User: The target is a DUF1330 domain-containing protein from Pseudomonadota.

Target sequence: MTQPAASSHAVIVMYDAPAELDAWMHGDHYREVLATPGVTGVRRYEVLDGPQACRKYLAVIETDDLDATLAWRDSEAGARSQQDANQRGVANRLGLTCRRIY

Starting binder: QKKFDPANLNVDGVKKFLEDFREANKDKILSEPSEVMKQLRADQREIYGQLSQADKSKFLNLLFGNPEPSAILKEIVDAIVDAALAQ

A model of the two together, with the target as the first chain:
């Protein structure tokens, strides 16, 4: 068995949200993210434990074109998507942009 | 190589791109949804890469933000994801 092809970069977001958002998050929201330029996958994790587990969730957006992915995030469409998430209850975001080194 | 004429960087031109993609892949969505998703992202990225900086922003706002093309994009992505989940 070979490993799936790994992406060159990731955008990682930790945040709080009520569980009621799961259907929207896994449906319309992540489907939009999956369709953006460069993105190769989205994974969402519930944080179970850790010294900084003040946020309940962690999402990993994998991308082979970080500049295009960030351009979408920073576009009017991306800003509107983030505002919609905020209005639905997403809070306390901590974002990281990462390059894969292994 | 997918070329996109910048004179078509408008609602109708982006709609046509998506409509042509949907028609070309309508059978493949059911049989190979993961490959169609890869192709959709690749085609978007190729168009994006051909555009000036100002036109890149306009393309993203048309594709994801304008109600007409974004509804077609959502339809395509939903069909792809639904087919993948059914497998």
């Amino acid at each position: 068995m070979t490993q799936p092809a790994a992406s060159s970069h990731a955008v990682i977001v930790m945040y709080d949200a009520p569980a009621e958002l799961d259907a929207w998050m896994h449906g319309d929201h992540y489907r939009e993210v999956l369709a953006t330029p460069g993105v190769t996958g989205v994974r969402r994790y519930e944080v179970l434990d850790g010294p900084q587990a003040c946020r309940k969730y962690l999402a990993v957006i994998e991308t082979d074109d970080l500049d295009a992915t960030l351009a979408w995030r920073d576009s009017e469409a991306g800003a509107r998507s983030q505002q919609d998430a905020n209005q639905r209850g997403v809070a306390n975001r901590l974002g990281l942009t990462c390059r894969r080194i292994y | 190589q997918k070329k996109f004429d910048p004179a078509n960087l408008n609602v109708d031109g982006v709609k046509k791109f998506l409509e042509d993609f949907r028609e070309a892949n309508k059978d493949k969505i059911l049989s190979e949804p993961s490959e169609v998703m890869k192709q959709l992202r690749a085609d978007q990225r190729e168009i994006y890469g051909q555009l000036s900086q100002a036109d890149k922003s306009k393309f993203l706002n048309l594709l994801f933000g304008n109600p007409e093309p974004s509804a077609i994009l959502k339809e395509i992505v939903d069909a792809i994801v639904d087919a993948a989940l059914a497998q």

All structures and binding outcomes here are predictions, with no affinity measurements behind them.

What does D78E do to the binder?

Reply: Predicted affinity decreases. Asp78, on the binder's fourth helix, forms a salt bridge with target Arg31 while lying near the like-charged Asp28. Glutamate keeps the charge but reaches farther, which may upset that balance. The candidate has no reliable pose to confirm this, and Asp78 stays.

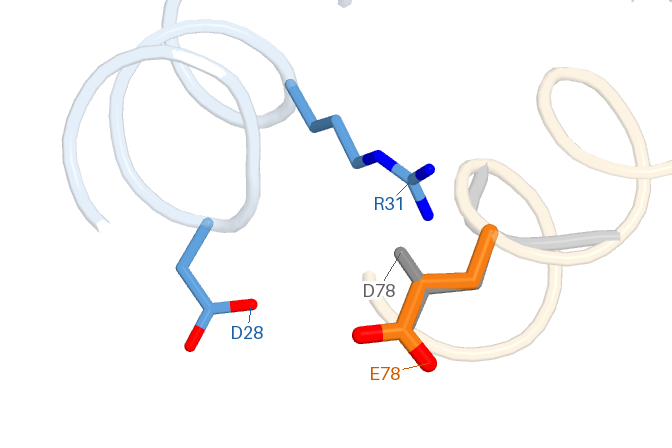
D78E overlaid on the earlier pose near target Asp28 and Arg31, with the old side chain gray, the new one orange and target residues blue. Here and below, any dashes link polar atoms that lie close in one sampled model; only those that persist from model to model count as bonds in the text.

User: What about D78Y?

Reply: Predicted affinity decreases sharply, so it is dropped. Tyrosine cannot form the salt bridge with target Arg31 and adds a bulky ring. The binding geometry is uncertain, but both replacements suggest that a short acid suits this spot.

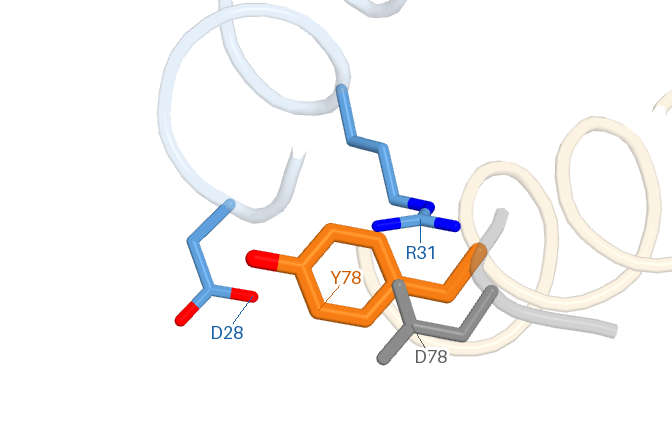
D78Y with target Asp28 and Arg31.

User: And K74R, on the same helix?

Reply: It causes a large decrease in predicted affinity. Binder Lys74 pairs with target Asp28. Arginine is also positive, and its broad, flat end may fit less well, but without a dependable pose the cause stays open. Lysine remains.

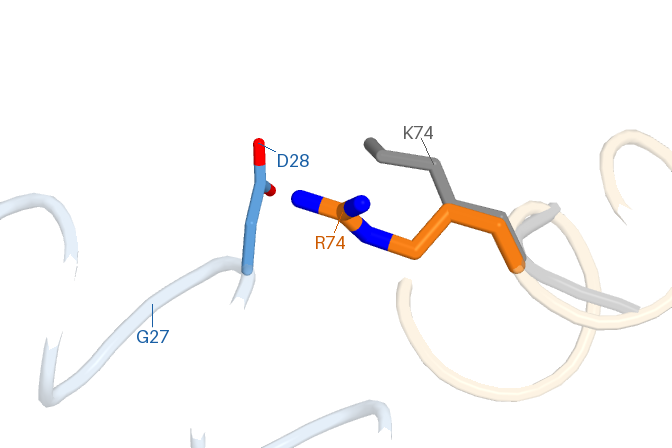
K74R overlaid on the earlier pose, beside target Gly27 and Asp28.

User: How does R41K+N61D fare?

Reply: Predicted affinity decreases greatly, and neither is kept. Arg41, on the binder's second helix, hydrogen-bonds to the backbone of target Leu34 and Val39. Asn61, on its third, bonds to the backbone of target Glu76 and Ala77. The candidate cannot be placed with confidence, and this pair alone cannot show which replacement is responsible.

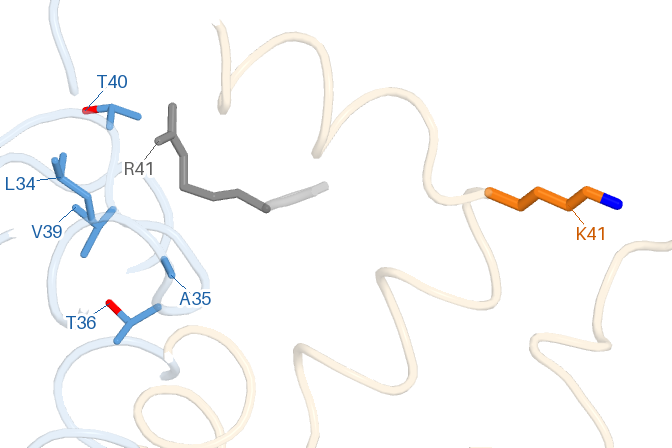
R41K overlaid on the earlier pose, with target Leu34, Ala35, Thr36 and Val39.

User: What happens with Y48F?

Reply: Predicted affinity increases, making this the best design so far. Tyr48, on the binder's second helix, rests against target Ala68, and phenylalanine reaches Ala71 too. These small nonpolar side chains probably favor a ring without a hydroxyl. The gain comes despite binder Arg41 losing its bond to target Leu34.

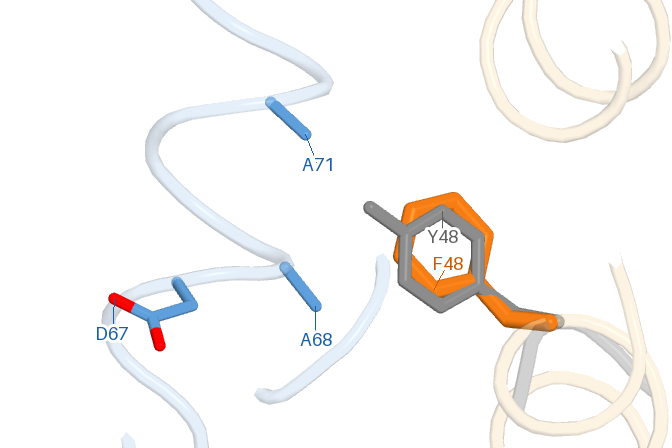
Y48F with target Asp67, Ala68 and Ala71.

User: What does R41K do by itself on that design?

Reply: Predicted affinity increases greatly, and Lys41 is carried forward. Arginine here bonds to the backbone of target Val39 and leans on Thr40. Lysine bonds to the backbone of Leu34, Thr36 and Val39, so its compact charged tip seems to suit the carbonyls where the target's helix turns into a loop. That apparently outweighs losing the links from binder Arg45 to target Asp65 and from binder Asn61 to target Glu76.

It also points to N61D as the likely problem in the earlier pair, perhaps by putting an acid beside target Glu76, though the background differs.

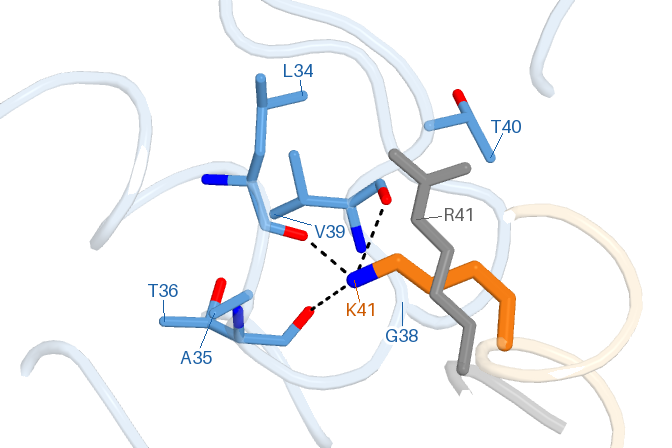
R41K with target Leu34, Thr36, Val39 and Thr40.

User: What is the effect of V14I?

Reply: Predicted affinity is essentially unchanged. Position 14 is on the binder's first helix, where neither valine nor isoleucine makes lasting contact with the target. The best design so far keeps valine.

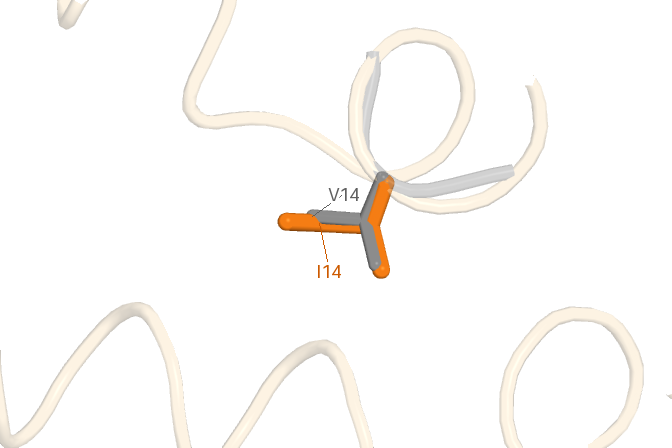
V14I, with no target residue near enough to draw.

User: And Q44A?

Reply: There is a steep decrease in predicted affinity, so glutamine stays. Gln44, on the binder's second helix, hydrogen-bonds to the backbone of target Ala35 and lies against Pro37. Alanine is too short for either role. Binder Lys41, Arg45 and Val77 lose contacts too, suggesting that this position steadies the wider interface.

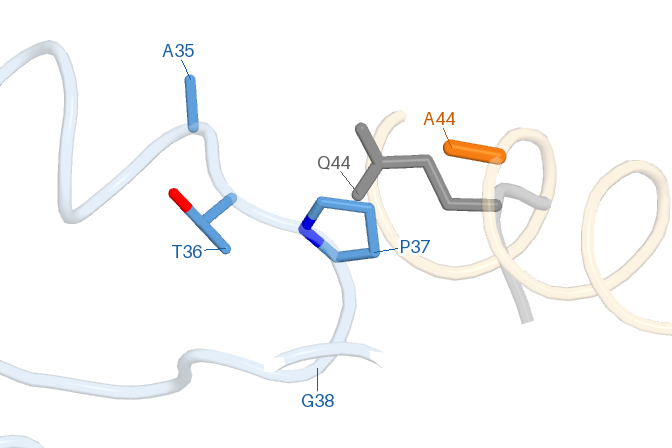
Q44A with target Ala35, Thr36, Pro37 and Gly38.

User: How about V14I+Q44Y?

Reply: Predicted affinity increases, and both enter the best design so far. Binder Tyr44 keeps the bond to the backbone of target Ala35 and covers Thr36 as well as Pro37. Binder Asn61 regains its bond to target Glu76, while Lys41 loses its packing against target Val39. Ile14 remains away from the target and is neutral alone, so the tyrosine probably supplies the gain.

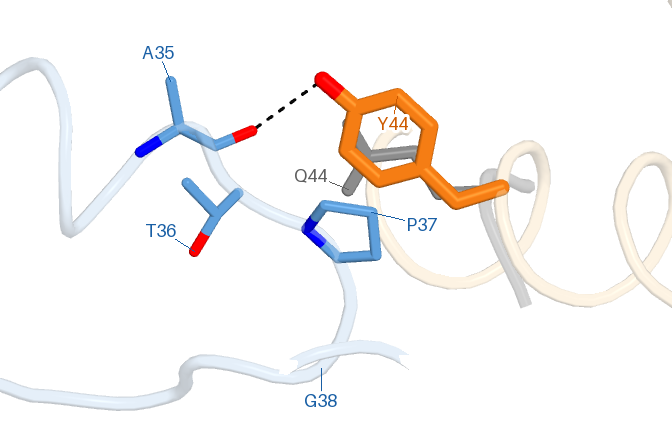
Q44Y with target Ala35, Thr36, Pro37 and Gly38.

User: What does L85A do?

Reply: It leaves predicted affinity about level and is not adopted. Leu85, near the end of the binder's fourth helix, only grazes target Arg31, so alanine has little contact to give up.

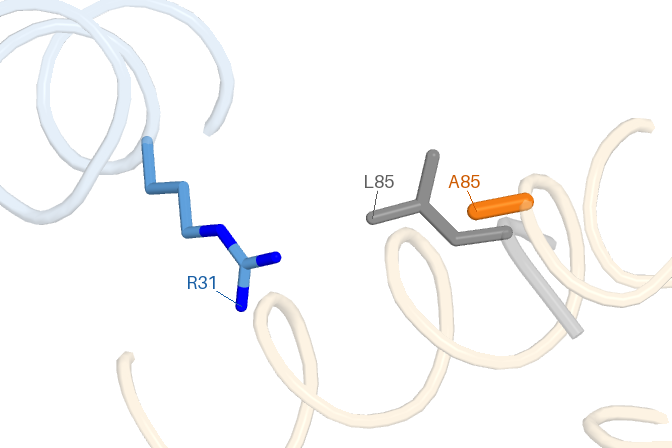
L85A with target Arg31.

User: What about Y44H?

Reply: Predicted affinity decreases substantially, and tyrosine stays. Histidine only brushes target Ala35, losing the backbone bond and the packing on Thr36 and Pro37. Although polar and aromatic, it is probably too short. Binder Asn61 also loses its backbone bonds, and binder Phe64 parts from target Glu32.

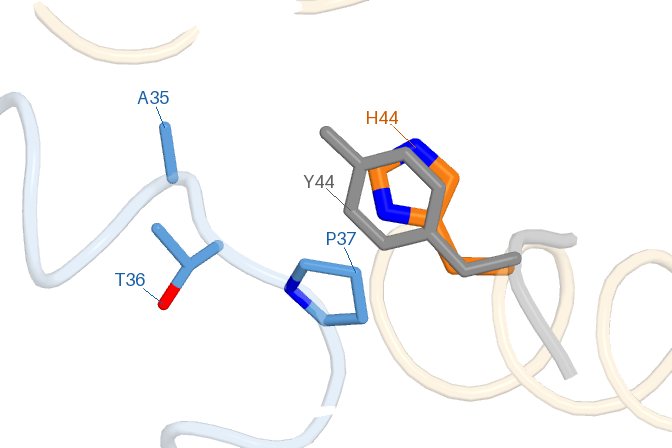
Y44H with target Ala35, Thr36 and Pro37.

User: And N61R+V77I?

Reply: The pair brings a large decrease in predicted affinity and is discarded. Binder Arg61 holds no stable contact where asparagine bonds to the backbone of target Glu76 and Ala77. Ile77, on the fourth helix, meets target Arg31 and Ala35 just as valine does. The binder shifts, and its Tyr44, Leu60 and Phe64 lose some packing. The contacts cast suspicion on the arginine, but neither replacement is isolated.

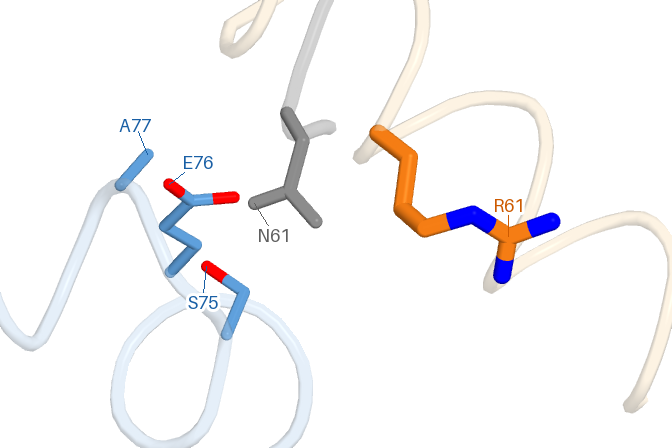
N61R with target Ser75, Glu76 and Ala77.

User: How does Y44F compare?

Reply: Predicted affinity decreases sharply, so it is set aside. The candidate has no trustworthy pose, but phenylalanine lacks only tyrosine's hydroxyl. That group's likely bond to the backbone of target Ala35 therefore seems important.

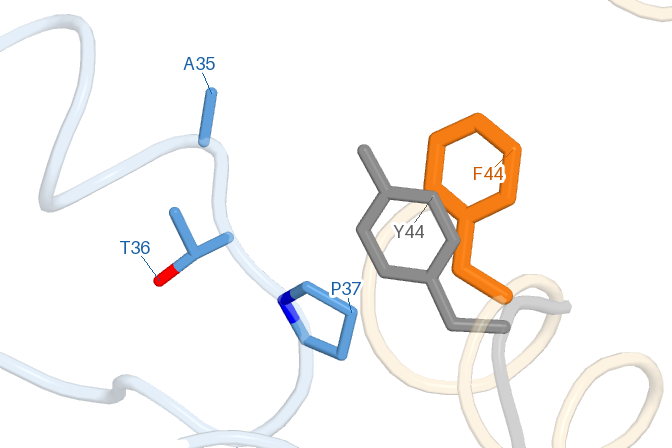
Y44F overlaid on the earlier pose, with target Ala35, Thr36 and Pro37.

User: What happens with F64E+L73V?

Reply: Predicted affinity decreases heavily, and both are rejected. Phe64, on the binder's third helix, nestles among target Glu32, Ala35, Thr36, Pro37 and Trp72, while Leu73, on the fourth, touches Ala35. Glutamate would bring charge into a largely nonpolar patch, and valine would have less reach. Either could hurt, and the resulting pose is unresolved.

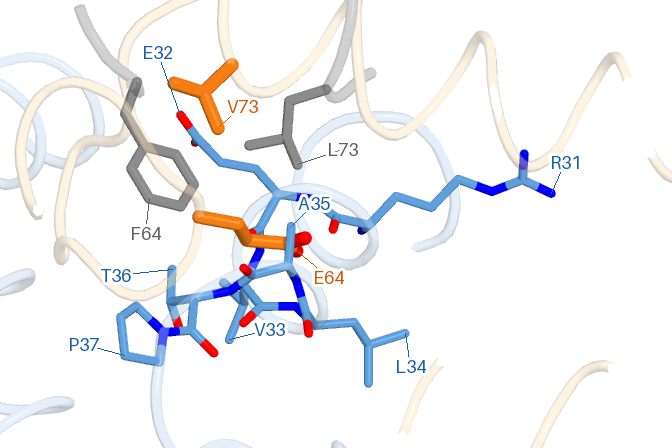
F64E+L73V overlaid on the earlier pose, with target residues Arg31 through Pro37.

User: And Y44L?

Reply: A large decrease in predicted affinity rules it out. Leucine merely skims target Ala35 and Pro37, and its side chain cannot hydrogen-bond. Binder Lys41 also loses its bond to target Thr36, and binder Val77 its contact with Ala35. Nonpolar bulk alone appears insufficient here.

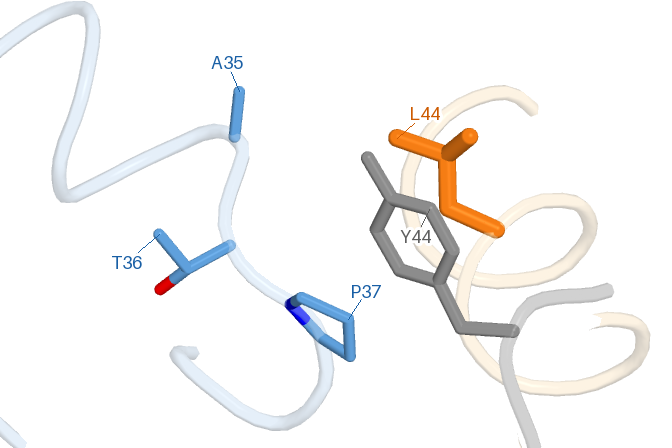
Y44L with target Ala35, Thr36 and Pro37.

User: What does F64R do?

Reply: Predicted affinity decreases greatly, so Phe64 stays. Arginine might in principle pair with target Glu32, but no convincing pose emerges. The loss suggests that the patch around target Pro37 and Trp72 prefers a nonpolar ring to a flexible, charged chain.

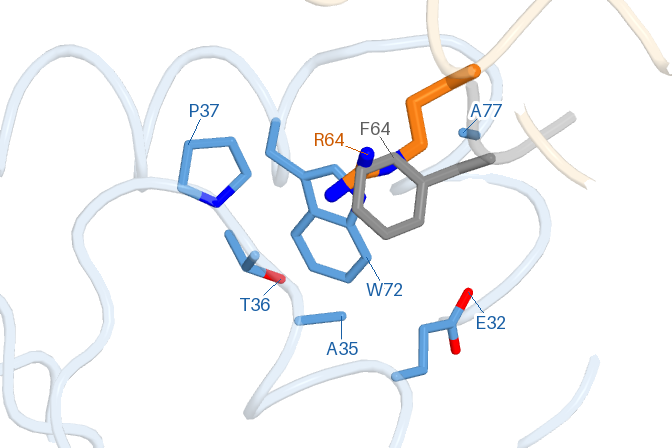
F64R with target Glu32, Ala35, Thr36, Pro37 and Trp72.

User: How about V77F?

Reply: Here predicted affinity decreases steeply, and valine is retained. Binder Val77 sits against target Arg31 and Ala35. Phenylalanine keeps Ala35 but trades Arg31 for Leu34. The ring may be too large to lie neatly between the helices, though the contacts alone do not explain so big a loss.

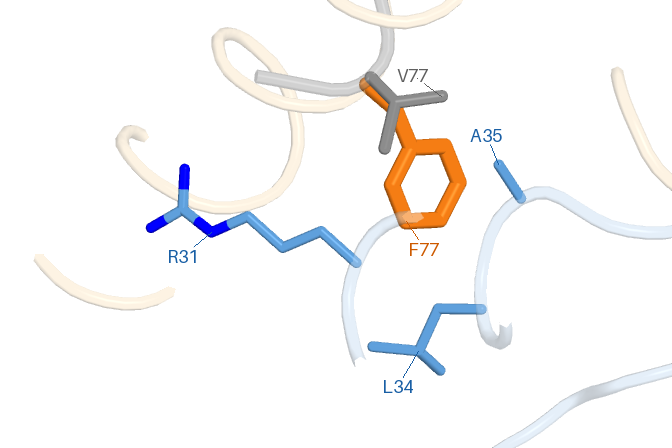
V77F with target Arg31, Leu34 and Ala35.

User: And Y44F+L60M?

Reply: Predicted affinity decreases by a wide margin, and neither is kept. Binder Phe44 touches only target Pro37, without the bond to Ala35. On the binder's third helix, Met60 keeps leucine's contacts with target Pro37 and Trp72 but loses Ala71, and the binder shifts position. Y44F is already very damaging alone, so methionine's own effect is unclear.

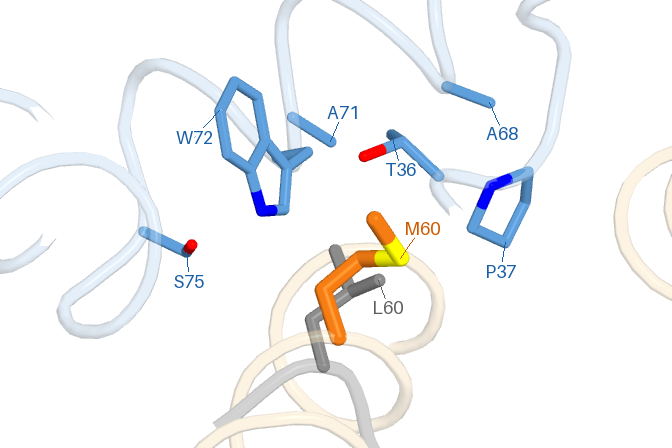
L60M with target Pro37, Ala71, Trp72 and neighboring residues.

User: Which design is best overall?

Reply: The one with V14I+R41K+Q44Y+Y48F. Its predicted affinity is far higher than the starting binder's, and its interface is modelled with confidence.

Final binder: QKKFDPANLNVDGIKKFLEDFREANKDKILSEPSEVMKQLKADYREIFGQLSQADKSKFLNLLFGNPEPSAILKEIVDAIVDAALAQ

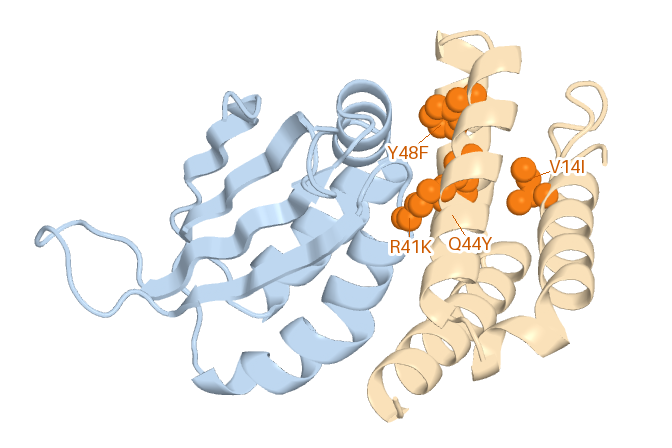
The final complex, with the target pale blue, the binder pale orange and side chains that differ from the start as orange spheres.

User: What does this target want from a binder?

Reply: The predictions favor hydrogen bonds to its exposed backbone, supported by close nonpolar packing. Binder Lys41 bonds to target Leu34, Thr36 and Val39, and binder Asn61 to target Glu76 and Ala77. Position 44 does best with a long side chain that can bond to target Ala35, especially tyrosine, which also covers Thr36 and Pro37.

For packing, they favor binder Phe48 against target Ala68, and Phe64 alongside Leu60 at target Pro37 and Trp72. On the binder's fourth helix, Leu73, Val77 and Val81 line target Arg31 and Ala35. Binder Lys74 pairs with target Asp28, and binder Asp78 and Asp82 with Arg31.

The predictions argue against short or purely nonpolar side chains at binder position 44, charge at 64, a large ring at 77 or 78, and probably charge at 61. Even swaps that preserve charge lower predicted affinity at 74 and 78, while the replacements at 14 and 85 make little difference.